# Remodeling a nanobody against a DUF952 domain

The target is a DUF952 domain-containing protein from Actinomycetota.

Target sequence: MIFHIADRDRWLRSCVEGSYTASTTGVELADEGFIHLSTPQQVPGVVERFYRGMTNLVLLHVDETRLTAPLVYEQLAGAPEPFPHLYGPLNIDAVVHIDDPFPPPTLSVRTG

Starting nanobody, with both chains numbered sequentially: QVQLVESGGGLVQAGGSLRLSCAASGRTSSIYVMGWFRQAPGKEREIVGAIEWSGGSTYYADSVRGRVTISRDYAQNTVYLQMNSLKPEDTAVYYCAAALRDYLGGSTDFVRKKYWGQGTQVTVSS

Predicted complex (target, then binder):
């Protein structure tokens, strides 16, 4: 199971359009050349590096056996380890679960 | 397994308003997102907006933001597109679409044009 942190509005749009082409931090597949994905262990670091303080996010759970575009685990210069990179659109039917909202709400002492 | 029935299109003067409806039937418990698209003459089909079914969160394309509202009647499985301050460039065939979720906590199945209405013409006169 691999993961993608998505803008919620972009994800909703993609569901009705039939494909997902955003990469990370507002970068498009067409500009980056691939979509950034993460292993479970990599998600916290990606949140801190690229999504700190951001709201309106969802976490896509991706079954890599359902992907139709090439998936390559590669360590680009400056990266501490290999990351999964998807060289093409993320087909919607590869998403098998969604955490919405992400991060999950925590218990709060405020009324509201 | 979902059928979509649209209504509400027509001719309207610039500056006017129109409300489109799309009623869903069949396995409506699987609906995850409903959306509105349009295709103007000589242009590619574009999204107008979408609504996440259970939570009601909406998305609007920049070209219509501030002039349209998507709402839903969850009990009647109906989505609405309220369009205000209509302009001649809003002239298009408007389509409703639904994306289904195959299983609660499972996978997402996307329902595309097979589950669209026939499309409804909106014509905005100058």
């Amino acid at each position: 199971m691999i993961f993608h942190i998505a803008d919620r509005d972009r994800w909703l749009r993609s569901c009705v359009e039939g494909s997902y082409t955003a990469s990370t931090t507002g970068v498009e597949l067409a500009d980056e050349g691939f979509i950034h994905l993460s292993t479970p262990q990599q998600v916290p670091g990606v949140v801190e590096r690229f999504y700190r303080g951001m709201t309106n996010l969802v976490l896509l759970h991706v079954d890599e056996t359902r992907l139709t575009a090439p998936l390559v685990y590669e360590q680009l210069a400056g990266a501490p380890e290999p990351f999964p990179h998807l060289y093409g659109p993320l087909n919607i039917d590869a998403v098998v679960h969604i955490d919405d909202p992400f991060p999950p709400p925590t218990l709060s002492v405020r009324t509201g | 397994q979902v059928q979509l029935v649209e209504s509400g299109g027509g001719l309207v003067q610039a500056g006017g308003s129109l409300r489109l409806s799309c009623a869903a039937s069949g396995r409506t418990s699987s609906i995850y997102v409903m959306g509105w698209f349009r295709q103007a003459p000589g242009k590619e089909r574009e999204i107008v907006g979408a609504i996440e079914w259970s939570g009601g969160s909406t998305y609007y394309a920049d070209s219509v933001r501030g002039r349209v509202t998507i709402s839903r009647d969850y009990a009647q499985n109906t989505v609405y597109l309220q369009m205000n301050s209509l302009k001649p460039e809003d002239t298009a065939v408007y389509y409703c679409a639904a994306a289904l979720r195959d299983y609660l906590g499972g996978s997402t199945d996307f329902v595309r044009k097979k589950y669209w209405g026939q499309g409804t013409q909106v014509t905005v006169s100058s």

The structures and binding effects described here are plausible, but all of them are computed predictions and none has been measured.

## CDR1 and CDR3 around W11

The first design combined Y32->P in CDR1 with R101->Q and F110->D in CDR3. In the template, here the starting nanobody, Y32 hydrogen-bonded to the target's W11 and packed against W11, L12, C15 and I98. R101 only grazed H97 and I98, while F110 packed on C15. The triple mutant is predicted to be harmful, and the template stayed as it was. The model could not place this binder reliably, so there are no new contacts to read. Proline lacks tyrosine's ring and hydroxyl, which may have contributed, but the three mutations cannot be separated.

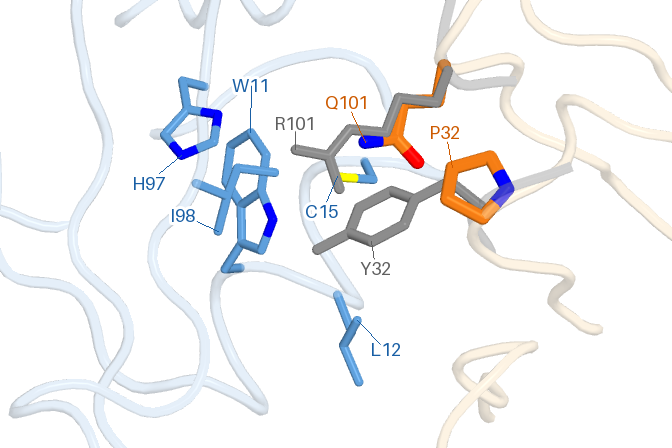
Y32->P and R101->Q laid onto the earlier design's pose, with old side chains in gray, new ones in orange and target residues W11, L12, C15, H97 and I98 in blue. The close-ups each come from a single predicted structure, whose polar contacts are dashed; the text goes by what most predictions agree on, which may be fewer bonds.

## CDR2 beside R13

The next design carried Y59->I in CDR2. Y59 had packed on the target's R13 alone. Predicted binding is far stronger, and I59 joined the template. The isoleucine packed on D9 and L12 as well as R13, and V111 in CDR3 gained contact with C15. A compact, greasy side chain probably suits the nonpolar L12 better than tyrosine did.

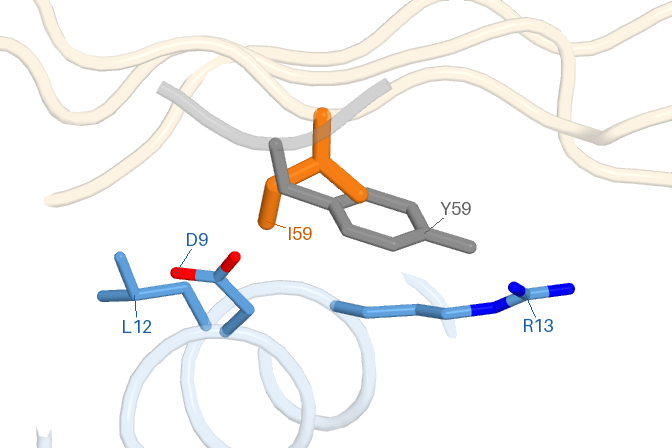
Y59->I beside target residues D9, L12 and R13.

## The C-terminal part of CDR3

K114->R followed, near the end of CDR3. K114 had packed on the target's V16 and hydrogen-bonded to the backbone of E17. Predicted affinity rises, and R114 was carried forward. Arginine kept the positive charge, hydrogen-bonded to the backbone of both V16 and E17, and packed on V16, E17 and G18. Its larger polar group can form more hydrogen bonds, which is a likely source of the gain.

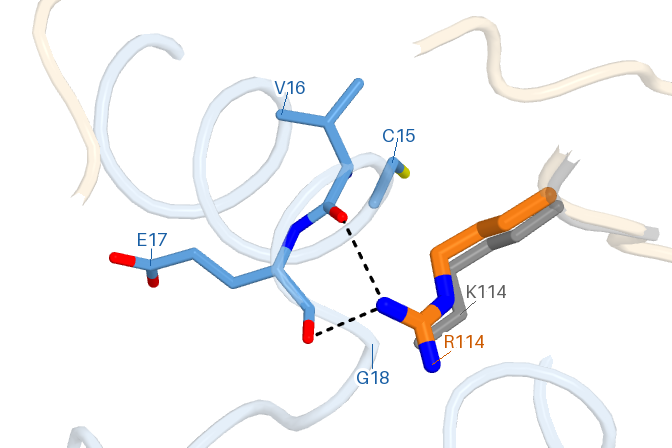
K114->R beside target residues C15, V16, E17 and G18.

Two positions earlier, R112->F was tried on the new template. R112 had made no steady contact with the target. The mutation is predicted to be strongly damaging, so R112 was kept. No dependable pose came out of the modeling, and because the arginine had no steady contacts to lose, the contacts do not explain the drop.

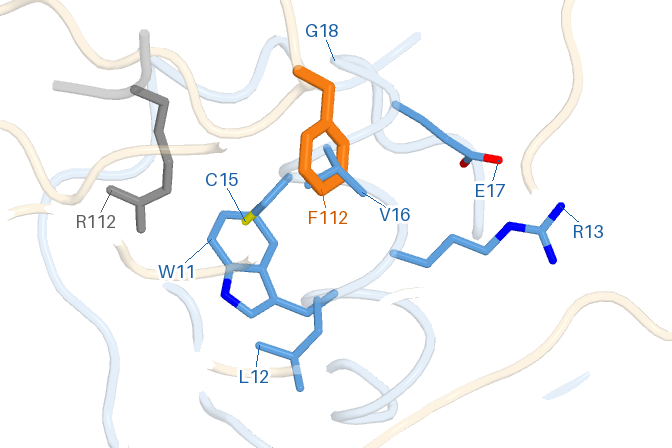
R112->F laid onto the earlier design's pose, with target residues W11, L12, R13, C15, V16, E17 and G18.

## CDR2 and CDR3 across the helix and strand

Another design joined E52->V and I59->Y in CDR2 to F110->G in CDR3. E52 formed a salt bridge with the target's R8 and packed on L12. I59 packed on D9, L12 and R13, and F110 now lay against V96 and I98. This design ranks far worse, and the template did not change. Its pose was too uncertain to interpret. Valine cannot pair with R8's charge and glycine has no side chain to pack, so either loss could matter, but the design does not say which did.

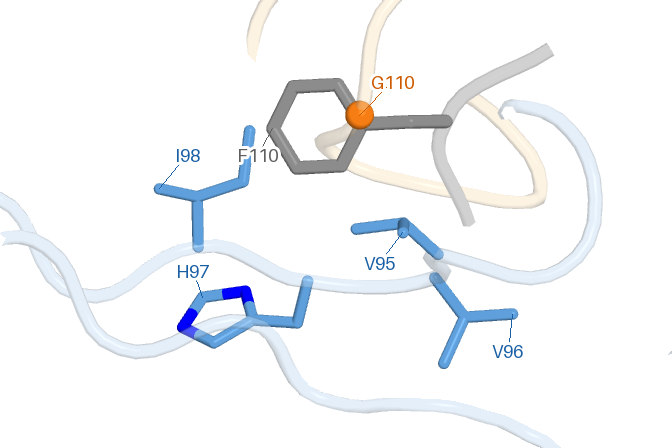
F110->G beside target residues V95, V96, H97 and I98.

Y32->T, F110->M and R114->L came next as a set. Y32 still hydrogen-bonded to W11 and packed on W11, L12 and C15. F110 covered V96 and I98, and R114 held the V16 and E17 backbone. Predicted binding is much weaker, and all three residues were retained. Again the model gave no trustworthy placement. Leucine's side chain cannot hydrogen-bond as arginine's does, and threonine has no ring, but the blame cannot be divided among the three.

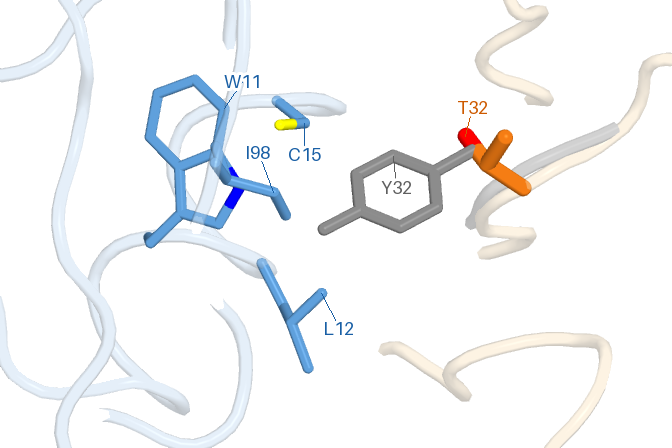
Y32->T laid onto the earlier design's pose, with target residues W11, L12, C15 and I98.

## Charged positions near R66 and R8

D109->L removed a CDR3 acid that had formed a salt bridge with the target's R66. The mutation is predicted to be harmless, leaving the ranking about level, and D109 remained in the template. L109 only brushed R66 and V96. Losing the charge pair cost little, perhaps because a salt bridge at an exposed edge contributes modestly.

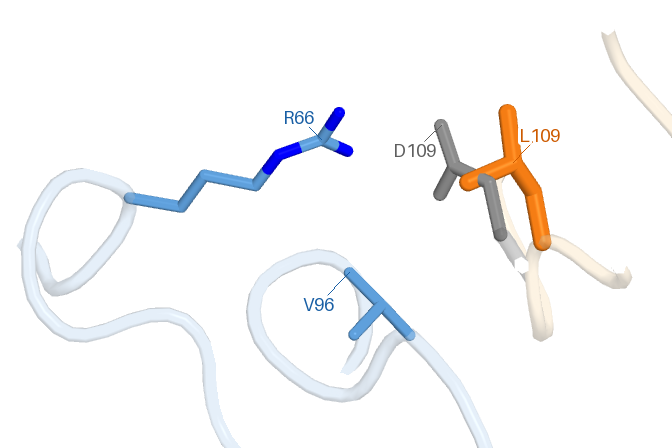
D109->L beside target residues R66 and V96.

In CDR2, E52->D, S57->R and I59->F were made together. E52 paired with R8 and packed on L12, S57 hydrogen-bonded to R8, and I59 packed on D9, L12 and R13. Predicted affinity falls sharply, and none of the three was adopted. D52 kept the R8 salt bridge and the L12 contact but sat near the like charge of D9. R57 formed a salt bridge with D9, while F59 touched only R13. Farther away, D109 lost R66, F110 lost V96, and R112 packed on D93 but came close to the like-charged R66. The new charge pair evidently did not make up for these changes, though their individual costs are unknown.

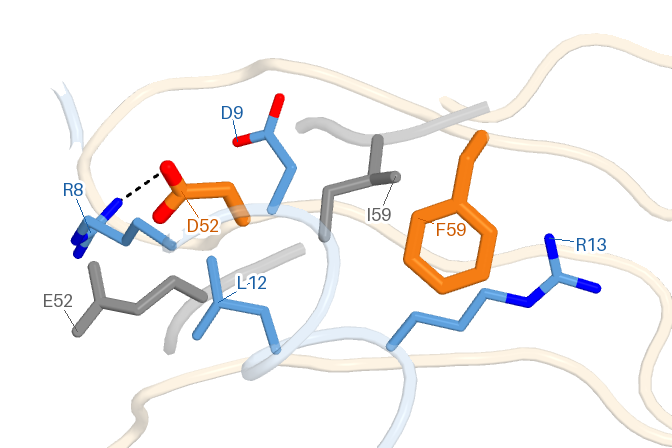
E52->D and I59->F beside target residues R8, D9, L12 and R13.

## The three loops around W11 and V16

Y32->N, A50->S and R114->V were then combined. Y32 had its hydrogen bond to W11 and its packing on W11, L12 and C15. A50, in CDR2, just reached V16, and R114 held V16, E17 and G18. The set is predicted to be very harmful, and the template was unchanged. The binder could not be positioned with confidence. Asparagine is polar but not aromatic, and valine cannot replace arginine's hydrogen bonds, so both may have hurt.

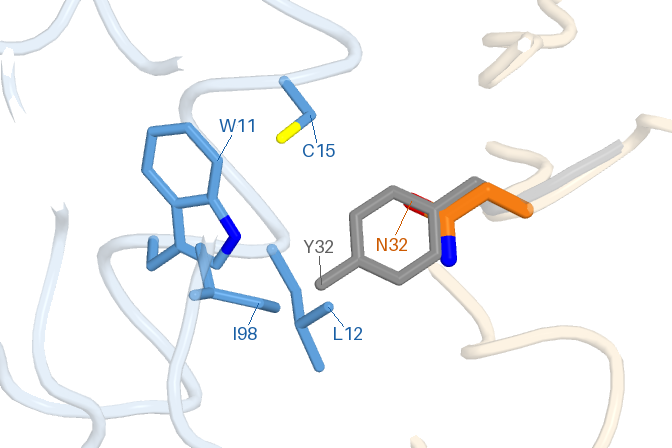
Y32->N laid onto the earlier design's pose, with target residues W11, L12, C15 and I98.

A further design brought together E52->Y, D109->L and R112->F. E52 and D109 held their salt bridges with R8 and R66, while R112 still had no steady contact. The trio is predicted to be advantageous, and all three mutations entered the template. Y52 hydrogen-bonded to the backbone of R8 and L12 and packed on both residues. L109 packed on V96, and F112 on W11, I92, V95 and I98. A50 now packed on L12 and V16, and the T108 backbone hydrogen-bonded to H97. In exchange, Y32 lost L12 and R114 lost V16. More nonpolar contact probably helped. Since R112->F failed alone and D109->L was neutral alone, the benefit seems to depend on the combination.

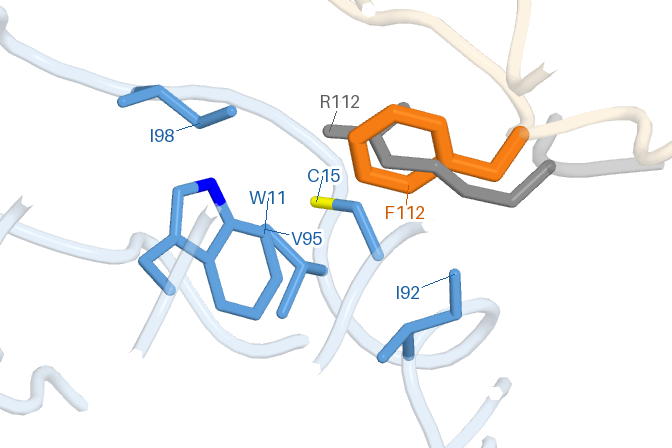
R112->F beside target residues W11, C15, I92, V95 and I98.

I51->Y, S57->T and L109->P were tested on that template. I51 barely met L12, S57 hydrogen-bonded to R8, and L109 packed on V96. This design ranks far worse, and its mutations were dropped. P109 still packed on V96, but Y51 had no steady contact and T57 merely skimmed D9. A50 lost L12 and V16, and Y52 lost its hydrogen bond to the R8 backbone, while R114 regained V16. The bulkier residue at 51 may have disturbed its CDR2 neighbors, though the other two mutations could also be responsible.

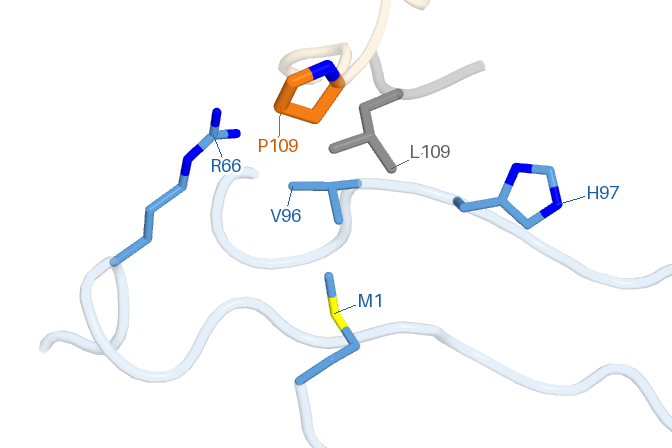
L109->P beside target residues M1, R66, V96 and H97.

Y32->H, L109->I and R114->W formed another set. Y32 hydrogen-bonded to W11 and packed on W11, C15 and I98. L109 lay on V96, and R114 on G18 and I92. Predicted binding is far weaker, and the template was kept. No reliable pose emerged. Tryptophan lacks arginine's charge, which may matter here, but the design cannot isolate that effect.

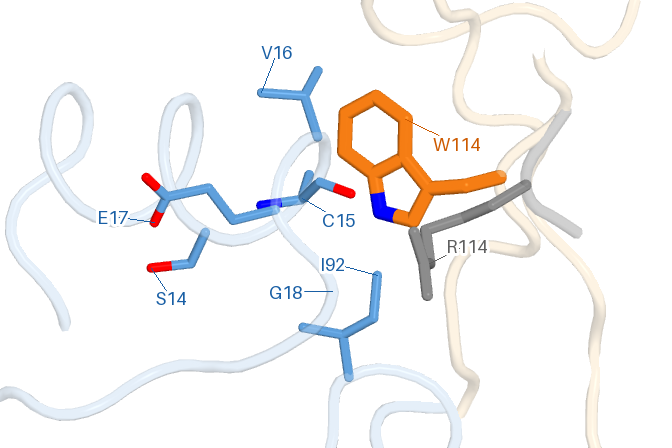
R114->W laid onto the earlier design's pose, with target residues S14, C15, V16, E17, G18 and I92.

## From the H97 strand to the V16 helix

T108->N changed a CDR3 residue whose backbone hydrogen-bonded to the target's H97. The mutation is predicted to be tolerated, with no real change in rank, and T108 stayed. N108 kept the bond and added packing on H97. Because the bond comes from the binder's backbone, the side chain probably matters less.

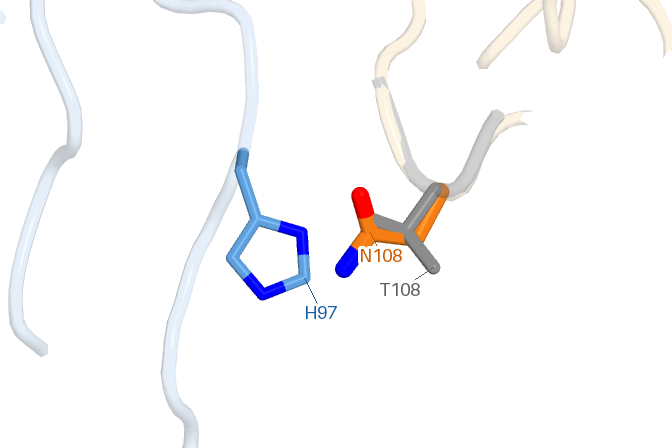
T108->N beside target residue H97.

M34->S in CDR1 was joined by I51->R and Y52->G in CDR2. M34 and I51 made only marginal contact, with V16 and L12 respectively, whereas Y52 hydrogen-bonded to the R8 and L12 backbone and packed on both residues. Predicted affinity falls, and the template held. S34 still grazed V16, R51 had no steady contact, and G52 scarcely met L12. A50 lost L12 and V16, and I59 lost R13. Y32 regained L12, R114 regained V16, and S57 hydrogen-bonded to D9. Losing the Y52 side chain is a plausible cause, but not an isolated one.

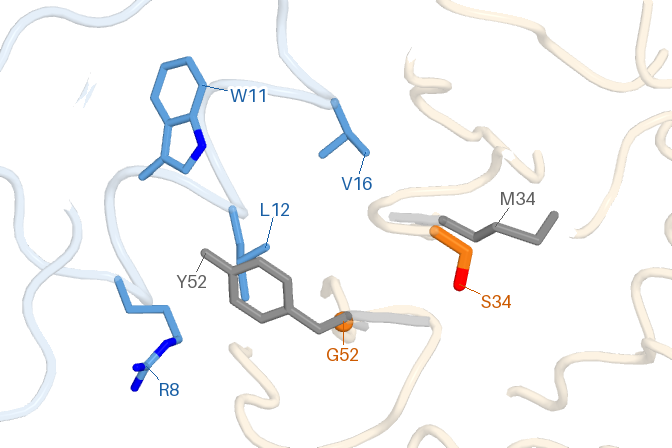
M34->S and Y52->G beside target residues R8, W11, L12 and V16.

F112->Y tested the CDR3 aromatic that packed on W11, I92, V95 and I98. The mutation is predicted to be severely damaging, and F112 was retained. Y112 kept W11 and I92 and gained C15, but lost V95 and I98. A50 also lost L12 and V16, and Y52 lost its R8 backbone bond, although Y32 regained L12 and R114 regained V16. The added hydroxyl probably suits this largely nonpolar patch poorly.

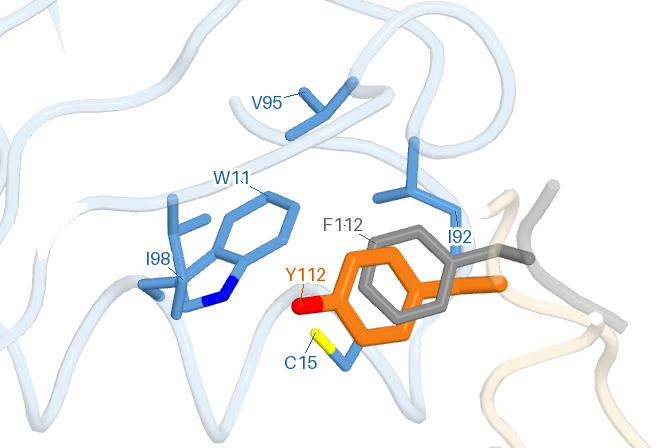
F112->Y beside target residues W11, C15, I92, V95 and I98.

G35->K altered a CDR1 glycine that barely reached V16. Predicted binding is much weaker, and G35 was kept. The model offered no credible pose. A long, charged side chain is likely a poor fit beside nonpolar V16.

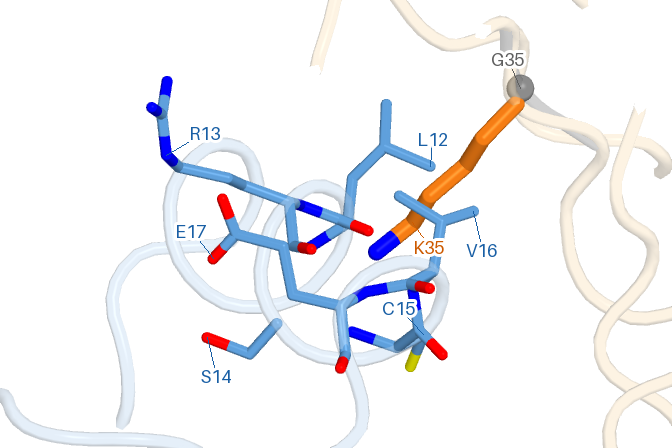
G35->K laid onto the earlier design's pose, with target residues L12, R13, S14, C15, V16 and E17.

F110->L replaced a CDR3 aromatic that packed on V96, H97 and I98 and shared a backbone-to-backbone hydrogen bond with V96. The leucine design ranks far worse, so F110 stayed. L110 still packed on V96 and H97, but it lost I98, and its backbone bonded to R66 instead of V96. Leucine is nonpolar but smaller and has no ring, so it probably covers the strand less well.

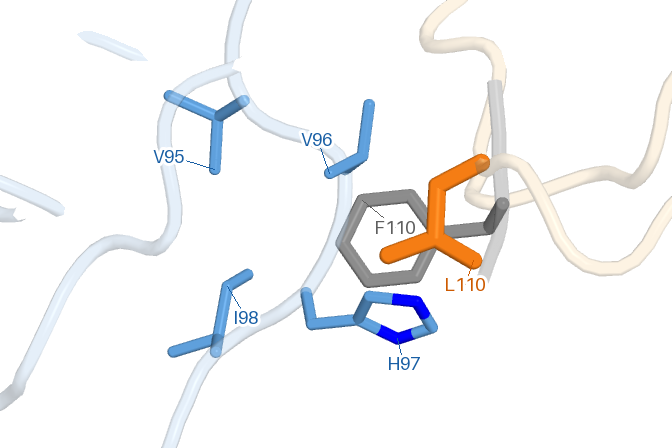
F110->L beside target residues V95, V96, H97 and I98.

## The assembled interface

The best design overall carries Y59->I, K114->R, E52->Y, D109->L and R112->F. It is predicted to bind far more strongly than the starting nanobody, with a confidently modeled interface.

Final nanobody: QVQLVESGGGLVQAGGSLRLSCAASGRTSSIYVMGWFRQAPGKEREIVGAIYWSGGSTIYADSVRGRVTISRDYAQNTVYLQMNSLKPEDTAVYYCAAALRDYLGGSTLFVFKRYWGQGTQVTVSS

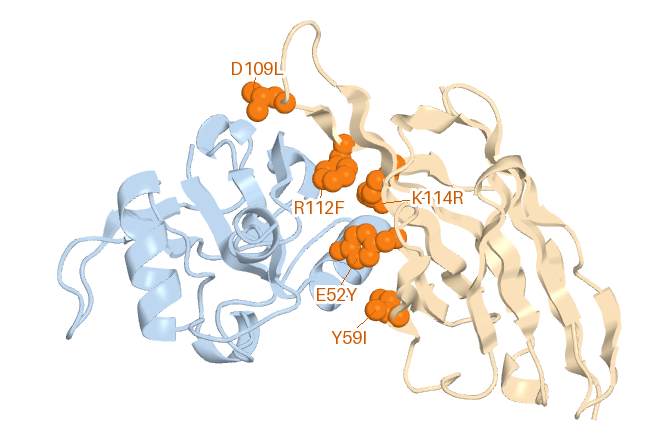
The whole final complex, with the target in pale blue, the binder in pale orange and the side chains that differ from the start as orange spheres.

## What this target wants from a binder

The predictions favor a largely nonpolar surface with a few well-placed polar groups. Against the helix, position 59 favors isoleucine over the original tyrosine; phenylalanine there appeared only in a losing combination. Y32 offers both a ring and a hydrogen bond to W11. Proline, threonine, asparagine and histidine all ranked worse there, though never alone. At 52, tyrosine worked as part of a winning trio, reaching the R8 and L12 backbone.

Against the strand, F110 is the best-supported choice, since even leucine was strongly unfavorable by itself. F112 is favored over tyrosine in the final setting, but it failed when introduced alone into an earlier one, so its neighbors matter. Position 109 accepts aspartate or leucine, and 108 accepts threonine or asparagine.

At 114, arginine is favored over lysine, while leucine, valine and tryptophan appeared only in losing sets. The predictions also advise against lysine at G35, and against assuming that a new salt bridge, such as R57 with D9, will repay lost packing.